The target is a HIT domain-containing protein from Actinomycetota.

Target sequence: MENLWAGWRKEYLISANSHNYKDDFGKTLFESIDQSELSDQETFVIERRALTMLLLNAYPYNSGHLLIVPRRSVKTLAELSSEEHESLWKMVTDATKVLQEVFSPDGINIGLNQGESAGAGVPNHLHVHVVPRWSGDTNFTTVTANTRVIPEALIDTWTRISEVWLKEN

Starting binder sequence: SPYSTPEARRATVAEVSQKLEEEHEKEIEELKEKGASEEELEKHRKVFYLWLAFMAQGLYQFLAMLASQ

A model of the two together, with the target as the first chain:
Amino acid sequence: MENLWAGWRKEYLISANSHNYKDDFGKTLFESIDQSELSDQETFVIERRALTMLLLNAYPYNSGHLLIVPRRSVKTLAELSSEEHESLWKMVTDATKVLQEVFSPDGINIGLNQGESAGAGVPNHLHVHVVPRWSGDTNFTTVTANTRVIPEALIDTWTRISEVWLKEN
Amino acid sequence: SPYSTPEARRATVAEVSQKLEEEHEKEIEELKEKGASEEELEKHRKVFYLWLAFMAQGLYQFLAMLASQ
Repeated sequence: MENLWAGWRKEYLISANSHNYKDDFGKTLFESIDQSELSDQETFVIERRALTMLLLNAYPYNSGHLLIVPRRSVKTLAELSSEEHESLWKMVTDATKVLQEVFSPDGINIGLNQGESAGAGVPNHLHVHVVPRWSGDTNFTTVTANTRVIPEALIDTWTRISEVWLKEN
Repeated sequence: SPYSTPEARRATVAEVSQKLEEEHEKEIEELKEKGASEEELEKHRKVFYLWLAFMAQGLYQFLAMLASQ
């Protein structure tokens, strides 16, 4: 019995922790979130546009860490169509305006990693980070091996950003 | 840095993920004791495992960022 459970958990942990995460239907993490029947509050989705999607990162570097993804799973910028590029960077621009209003950050980091070795957590699905910064902040939101992110604080952040997003987009 | 390779980062993520799953199993047992239906338990597991995958993604990236400093 435990050997059966141990095998099942090992397989799931490899799937969940691998750079090739796929759900039961072969979808990447962001495809699973995009197509989920769970509520937007449960998945932290803020908006779906035709080609790109905005969500709050459940594992942030700083409060208000946003992710913007193409709704089609691609690994690299070179794989995006011209329309996908336009939608992606338009949504990034809109996100920076909303972060300025909600948090008044001193600056905003915008970036992405292509490939696992560059630090991509979902290397099979391109994602752009939009991260508010303050003078004297650390590069860390505190996350350790034994620390859970508090869901209530994330829900509050999601609500604040979503309200401003809906008003201005 | 102890996180300089993808393999080291994946190992740490797997260890954290396993500890979180152990905590989740306790939450599931508590829900069963409170009379949660099988449908409610299934939804709770779906939410947890989606969040766990999200956490695994973020922790991996965080460790890679530390390694680059």

All structures, and all gains or losses in binding, are computed rather than measured.

V13H is predicted to hurt binding severely compared with the template, meaning the best design so far and here the starting binder. Val13, in the binder's first helix, makes no lasting contact with the target, and with histidine there the binder cannot be placed reliably. A larger, polar ring may disturb the binder's own packing. Val13 stays.

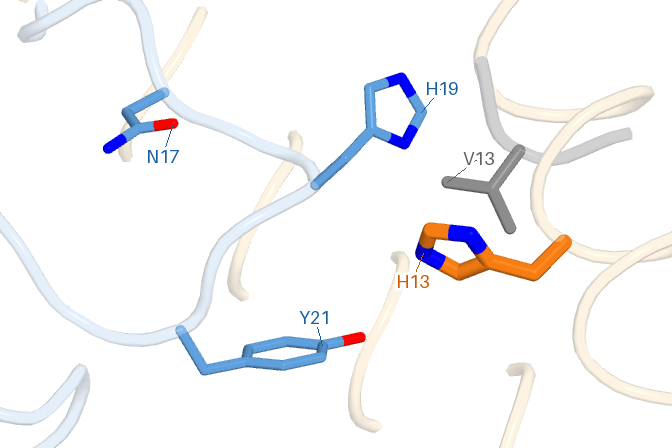
V13H with target Asn17, His19 and Tyr21; in close-ups the old side chain is gray, the new one orange and the target's residues blue. Each close-up shows one of several predicted models, with close polar atoms joined by dashes; a bond that most other predictions lack is treated as absent in the text.

In the model, K19N leaves the binder about as sticky toward the target as the template. Lys19, also in the first helix, hydrogen-bonds to target Asn146, whereas the shorter asparagine finds no regular partner and the binder shifts. That bond appears dispensable, but the mutation offers no advantage and is not kept.

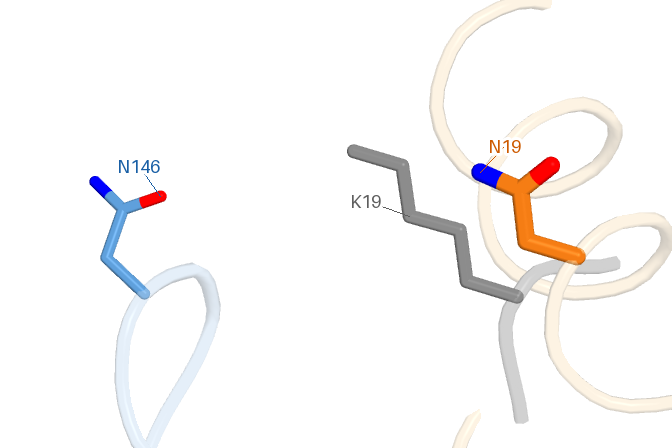
K19N with target Asn146.

Predicted binding strength for the Q57A variant is higher than for the template. Gln57, in the binder's second helix, lies against target Gly121 and Val122. Alanine touches only Gly121, and as the binder resettles, its Leu59 leaves target Tyr59 and its Gln61 leaves target Ala120 and Gly121. The lost contacts do not account for a gain, though a small side chain may fit more easily beside this glycine-rich target loop. Q57A enters the template.

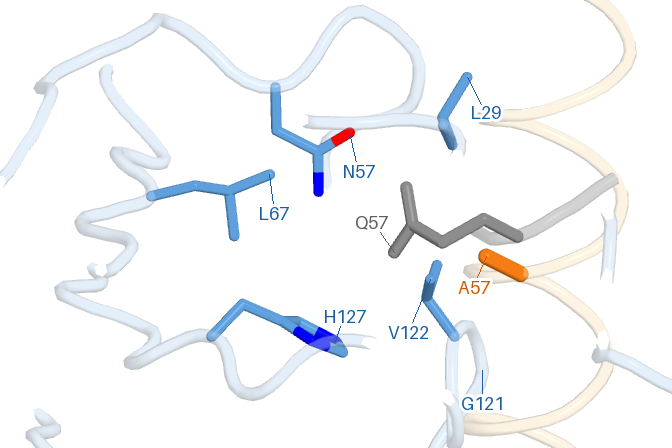
Q57A with target Leu29, Asn57, Gly121 and Val122.

Judged against the template, G58S confers diminished predicted binding. Gly58 in the second helix only grazes target Tyr59. Serine rests against that residue and hydrogen-bonds to its backbone and to target Asn57, while binder Tyr60 gains a bond to target Glu116. The binder also moves, so making room for even a small side chain may cost more than the new bonds return. Gly58 is retained.

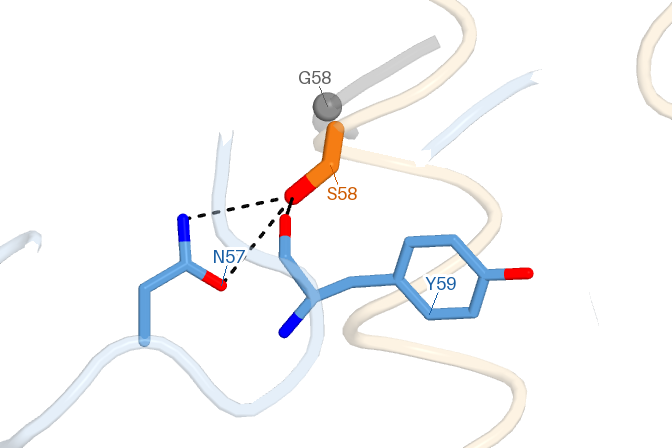
G58S with target Asn57 and Tyr59.

When Q61M is introduced, the modelled complex is weaker. Gln61 in the second helix hydrogen-bonds to target His129. Methionine replaces this bond with nonpolar contact to target Tyr61 and His129, and in the shifted complex binder Tyr60 parts from target His19. This suggests that the site prefers a polar partner to a hydrophobic one of similar length. The template is unchanged.

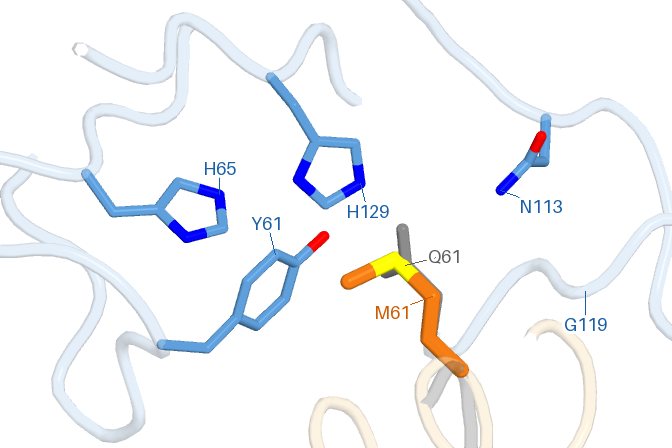
Q61M with target Tyr61, His65 and His129.

The F54I/A57Q pair is computed to hurt binding badly. Phe54 in the second helix sits among target Ile33, Leu55, Asn57 and Ala58, of which isoleucine reaches only Ile33 and Ala58. The restored Gln57 trades target Gly121 for Leu29, Val122 and a hydrogen bond to Asn57. The binder shifts, and its Lys43 loses a salt bridge to target Glu42. An underfilled hydrophobic pocket plausibly adds to the cost of undoing Q57A, and neither mutation is kept.

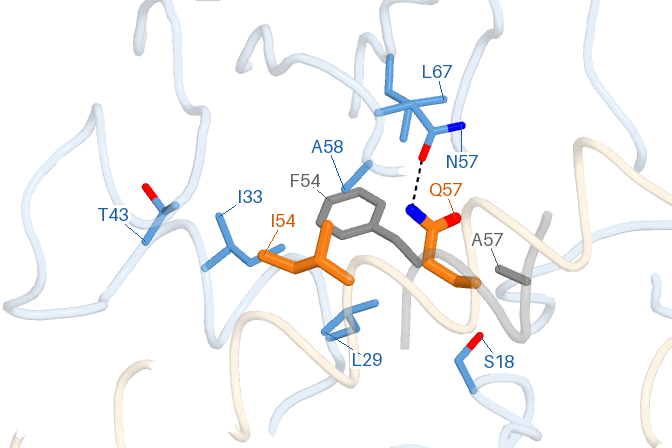
F54I/A57Q with target Leu29, Ile33, Asn57 and Ala58.

E22R makes the binder neither noticeably more nor less sticky in the prediction. Neither glutamate nor arginine at this first-helix position holds a contact with the target, which probably explains why the charge can be reversed. A shift brings binder Tyr49 against target Arg9 without evident benefit, and the template keeps Glu22.

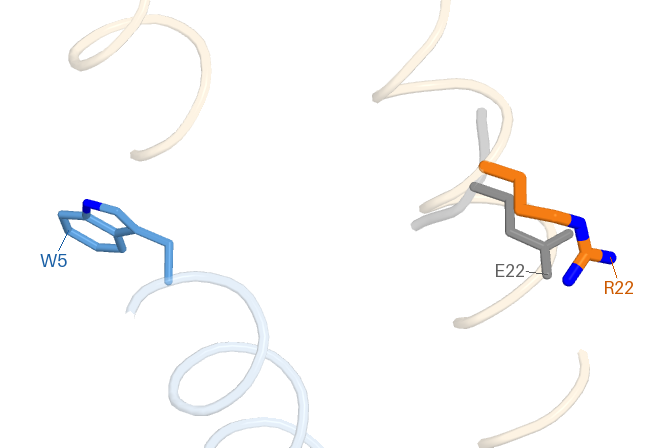
E22R with target Trp5.

Computed binding strength for the F62N/A64E variant seems level with the template. Near the end of the second helix, Phe62 has no persistent target contact in this template, and asparagine only brushes target Tyr59, Tyr61 and Thr142. Glu64 lies against target Ala118 and Gly119, where alanine hardly reached Gly119. The binder moves and picks up contacts with target Trp5 and Tyr12, but these bring no net gain, and the pair is set aside.

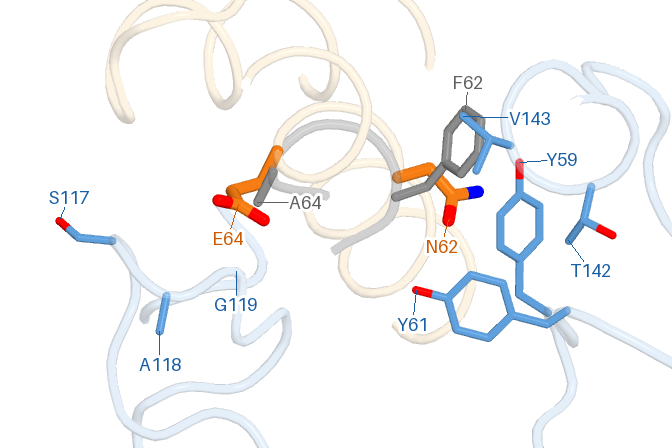
F62N/A64E with target Tyr59, Tyr61, Ala118, Gly119 and Thr142.

Relative to the template, W51Q/Y60R confers improved predicted binding. Both positions are in the second helix. Trp51 leans on target Tyr59 and Arg148, whereas glutamine hydrogen-bonds to the backbone of target Glu42. Tyr60 contacts target His19, Glu116 and Gly119; arginine keeps His19 and bonds to the backbones of target Asn17, Ser18 and Gly121.

Arginine's hydrogen-bond donors suit the exposed carbonyls of loops, which may contribute, although the two mutations cannot be credited separately. As the binder repositions, its first helix gains contacts with target Asn17, Glu116 and Arg148, while its Gln61 loses the bond to target His129. Both mutations join the template.

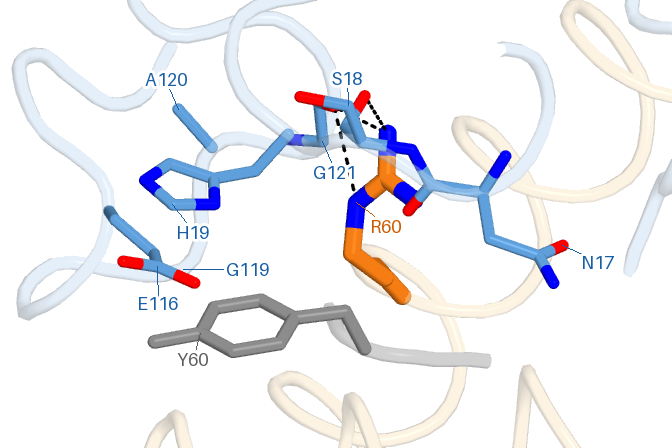
Y60R with target Asn17, Ser18, His19, Glu116 and Gly121.

With M55N/F62E, the predicted complex is much weaker. In the current template, Met55 and Phe62 of the second helix both rest on target Tyr59, and Phe62 also reaches target Tyr61 and Thr141. Asn55 moves to target Pro60, Glu62 retains only Tyr59, and binder Gln51 loses its bond to the target backbone. Polar side chains probably cover this aromatic patch poorly, though either mutation could bear most of the cost. Both are dropped.

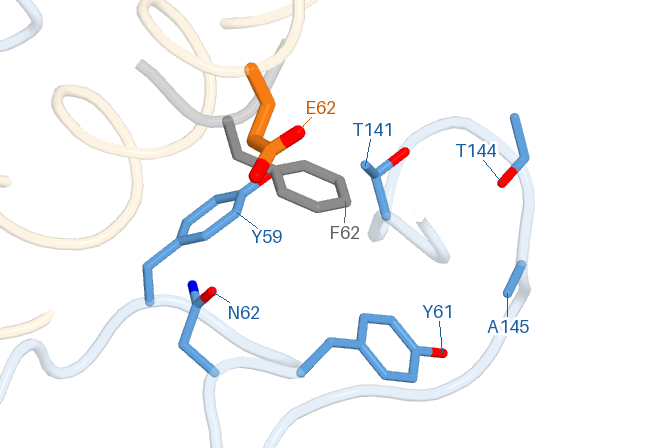
F62E with target Tyr59, Tyr61 and Thr141.

Evaluated together, F54L/Q61D is predicted to hurt binding. Leucine keeps target Leu29, Ile33, Leu55 and Ala58 but gives up the contacts Phe54 makes with target Phe30, Phe44, Asn57 and Leu67. Asp61 stays against target His129, as glutamine does, and adds contact with Ala120 and hydrogen bonds to His127 and the Gly121 backbone. The binder shifts, and its first helix loses some of its hold on target Glu116 and His19. The losses apparently outweigh the gains, and the template stands.

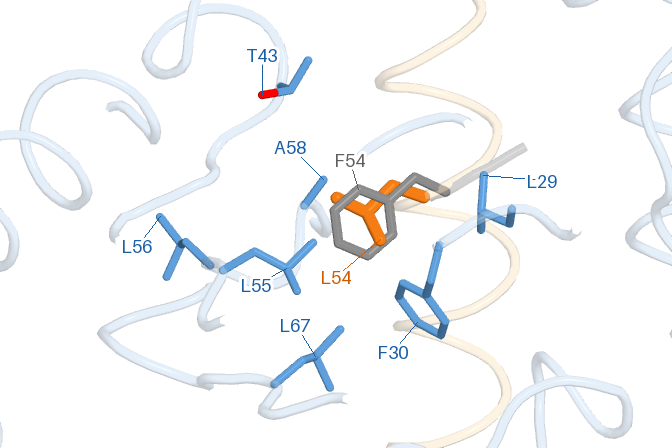
F54L with target Leu29, Phe30, Leu55, Ala58 and Leu67.

As modelled, P6E/A57V renders the binder far less sticky toward the target. Pro6, at the start of the first helix, sits against target Glu116. Glutamate there hydrogen-bonds to target His19 but brings its negative charge close to Glu116. Val57 presses on target Ala16, Leu29, Gly121 and Val122, where alanine makes only glancing contact. Repulsion and crowding are both plausible causes, and this variant cannot separate them. Pro6 and Ala57 remain.

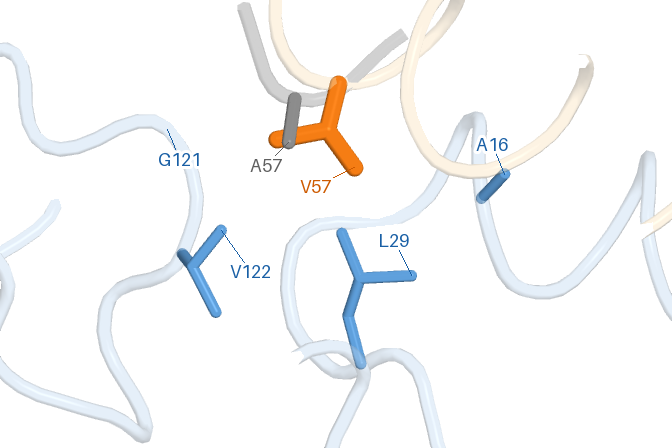
A57V with target Ala16, Leu29, Gly121 and Val122.

Expected binding strength for the E25R variant is lower than for the template. Glu25 in the first helix forms a salt bridge with target Arg9. Arginine still touches that residue but sets positive charge beside positive charge, and the bridge from binder Glu27 to target Arg148 also disappears. Unlike position 22, this position has a charged partner, which likely explains why reversal matters here. Glu25 stays.

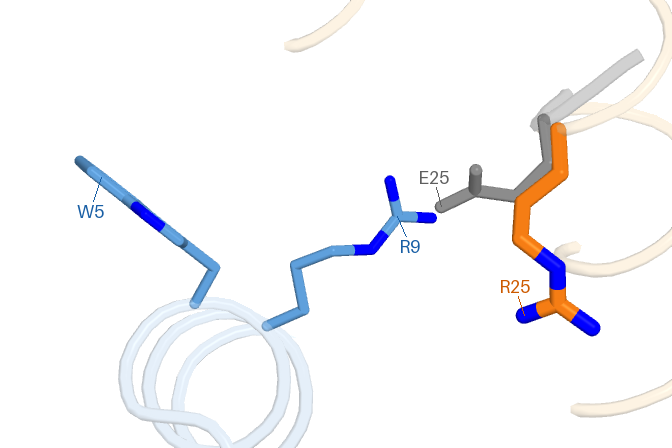
E25R with target Trp5 and Arg9.

Compared with the template, E21K confers poorer computed binding. Glu21, a helical turn from binder Glu25, also forms a salt bridge with target Arg9 and lies against target Leu13. Lysine preserves only the Leu13 contact, and Glu25 loses its packing against target Arg9 as well. That arginine appears to need acidic partners on this face of the helix, and Glu21 is kept.

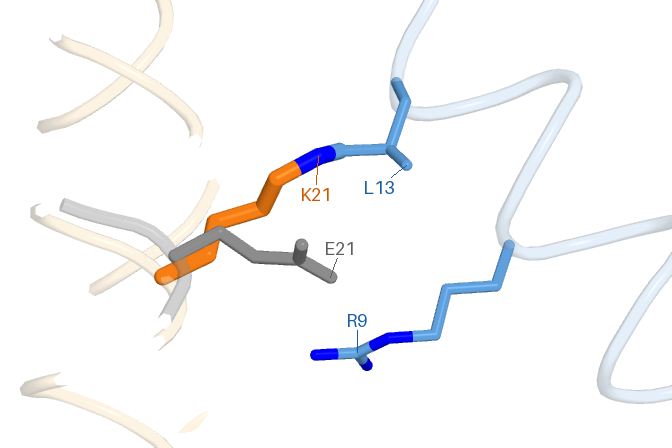
E21K with target Arg9 and Leu13.

When L20P/V47I is introduced, the complex is predicted to be weaker. The binder adopts a different pose, with Pro20 in the first helix meeting target Tyr59 where leucine met Arg148. In the second helix, Ile47 keeps valine's contact with target Leu38 and adds Ser32 and Ile33. Proline lacks the backbone hydrogen-bond donor that a helix relies on, so it is the likelier cause, although it is not tested alone. Neither mutation is carried forward.

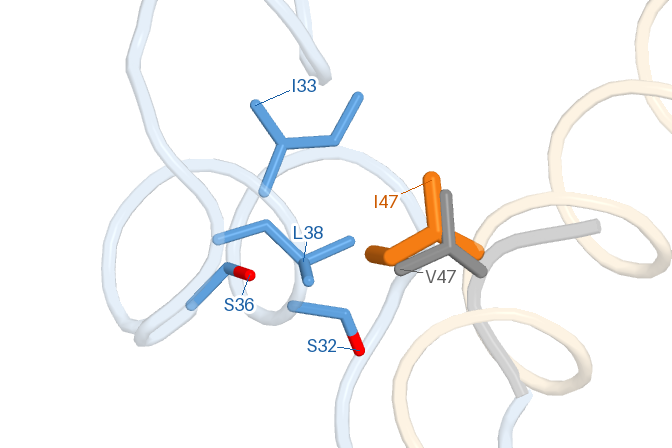
V47I with target Ser32, Ile33, Ser36 and Leu38, with the old binder laid onto the new pose.

Evaluated alone, Q61D is predicted to help binding. Gln61 in this template merely rests against target His129. Aspartate keeps that contact, hydrogen-bonds to target His127 and the Gly121 backbone, and makes a backbone hydrogen bond with target Tyr61. Binder Arg60 also settles against Gly121. A short carboxylate seems well matched to this site of histidines and loop backbone, and Q61D enters the template.

The F54L/Q61D variant differs from this one only at position 54, so its predicted loss can now be assigned to F54L. A favorable mutation was masked by its partner.

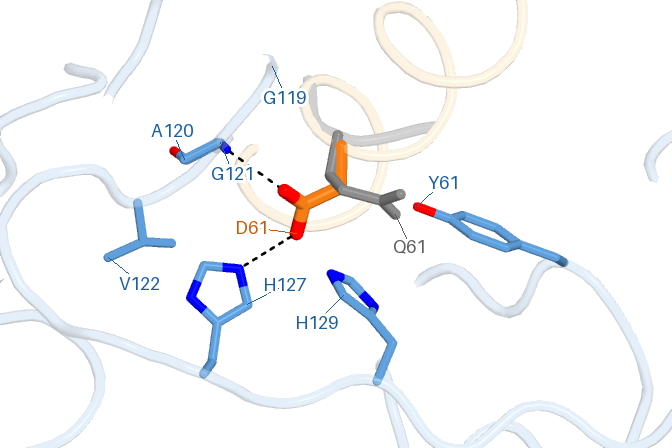
Q61D with target Tyr61, Gly121, His127 and His129.

D61W renders the modelled binder much less sticky toward the target. Tryptophan lies against target His65 and His129 and hydrogen-bonds to the latter, but forfeits aspartate's bonds to target Tyr61, Gly121 and His127. Binder Arg60 also loses its packing against Gly121. A bulky ring apparently cannot stand in for that polar network, and Asp61 stays.

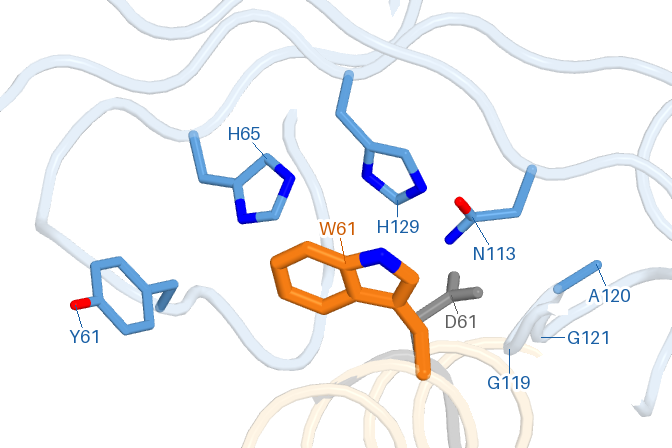
D61W with target Tyr61, His65, Gly121 and His129.

Predicted binding strength for the A53L/R60F variant falls below that of the template. Ala53 in the second helix touches target Ala16 and Tyr21; leucine keeps Tyr21 and exchanges Ala16 for Tyr12 and Leu13. Phe60 lies along target Glu116, Gly119, Ala120 and Gly121, but its ring cannot make arginine's hydrogen bonds to the target backbone. The binder shifts, and its Ser17 loses a bond to target Asn17. The missing bonds, the added bulk at position 53 or both may be responsible, and the pair is not kept.

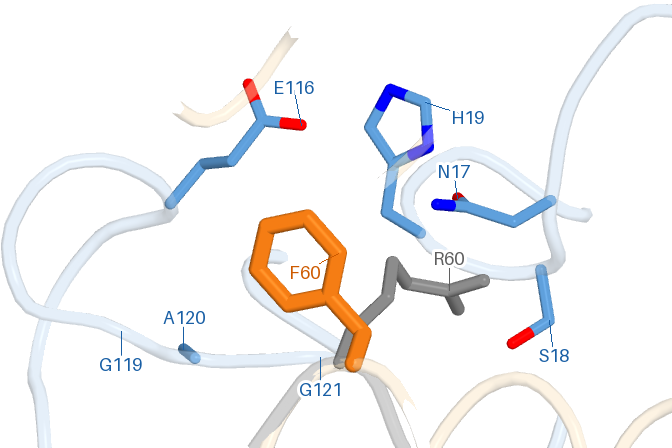
R60F with target Asn17, Ser18, His19, Glu116 and Gly121.

Judged against the template, D61R confers greatly diminished predicted binding. Aspartate's bonds to target Tyr61, Gly121 and His127 give way to a complex that cannot be modelled with confidence, so no new contacts can be described. Arginine is presumably too long, and of unsuitable charge, for a site that accommodates a short acid. The template keeps Asp61.

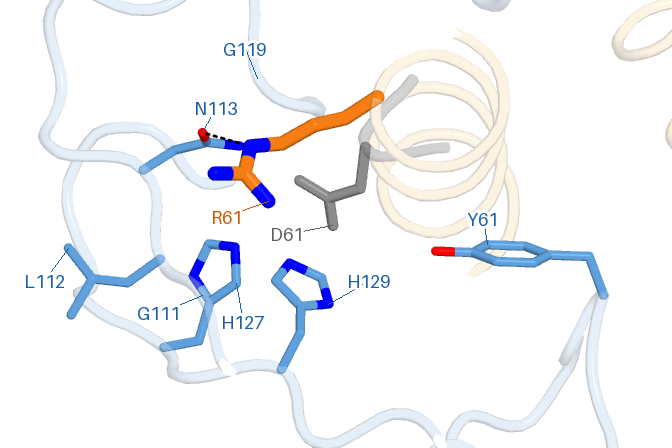
D61R with target Tyr61, Asn113, His127 and His129.

The best design overall carries W51Q/Q57A/Y60R/Q61D. It is predicted to bind far better than the starting binder, and its interface is modelled with confidence.

Final binder sequence: SPYSTPEARRATVAEVSQKLEEEHEKEIEELKEKGASEEELEKHRKVFYLQLAFMAAGLRDFLAMLASQ

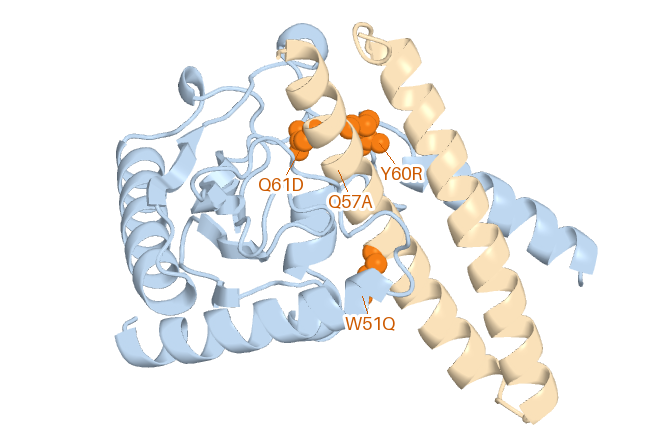
The whole final complex, with the target in pale blue, the binder in pale orange and the side chains that differ from the start as orange spheres.

The predictions favor a binder whose second helix combines a hydrophobic anchor with polar contacts to the target's loops. Position 54 is best as phenylalanine, filling the pocket around target Leu29, Phe30, Ile33, Phe44, Leu55 and Leu67, where even leucine falls short. Position 61 is best as aspartate, facing target Gly121, His127 and His129; glutamine and methionine do less well, and tryptophan and arginine do far worse. Small residues are preferred between these anchors, with alanine at 57 and glycine at 58.

On the evidence of paired mutations only, the predictions also favor Gln51 and Arg60 for bonding to the target backbone, and hydrophobic Met55 and Phe62 over the patch formed by target Tyr59 and Tyr61. In the first helix they favor acidic Glu21 and Glu25 opposite target Arg9, while positions 19 and 22 tolerate the mutations tried. Histidine at 13 and positive charge at 21 or 25 are best avoided, as, less certainly, are proline within the helix at 20 and an acid at 6 beside target Glu116.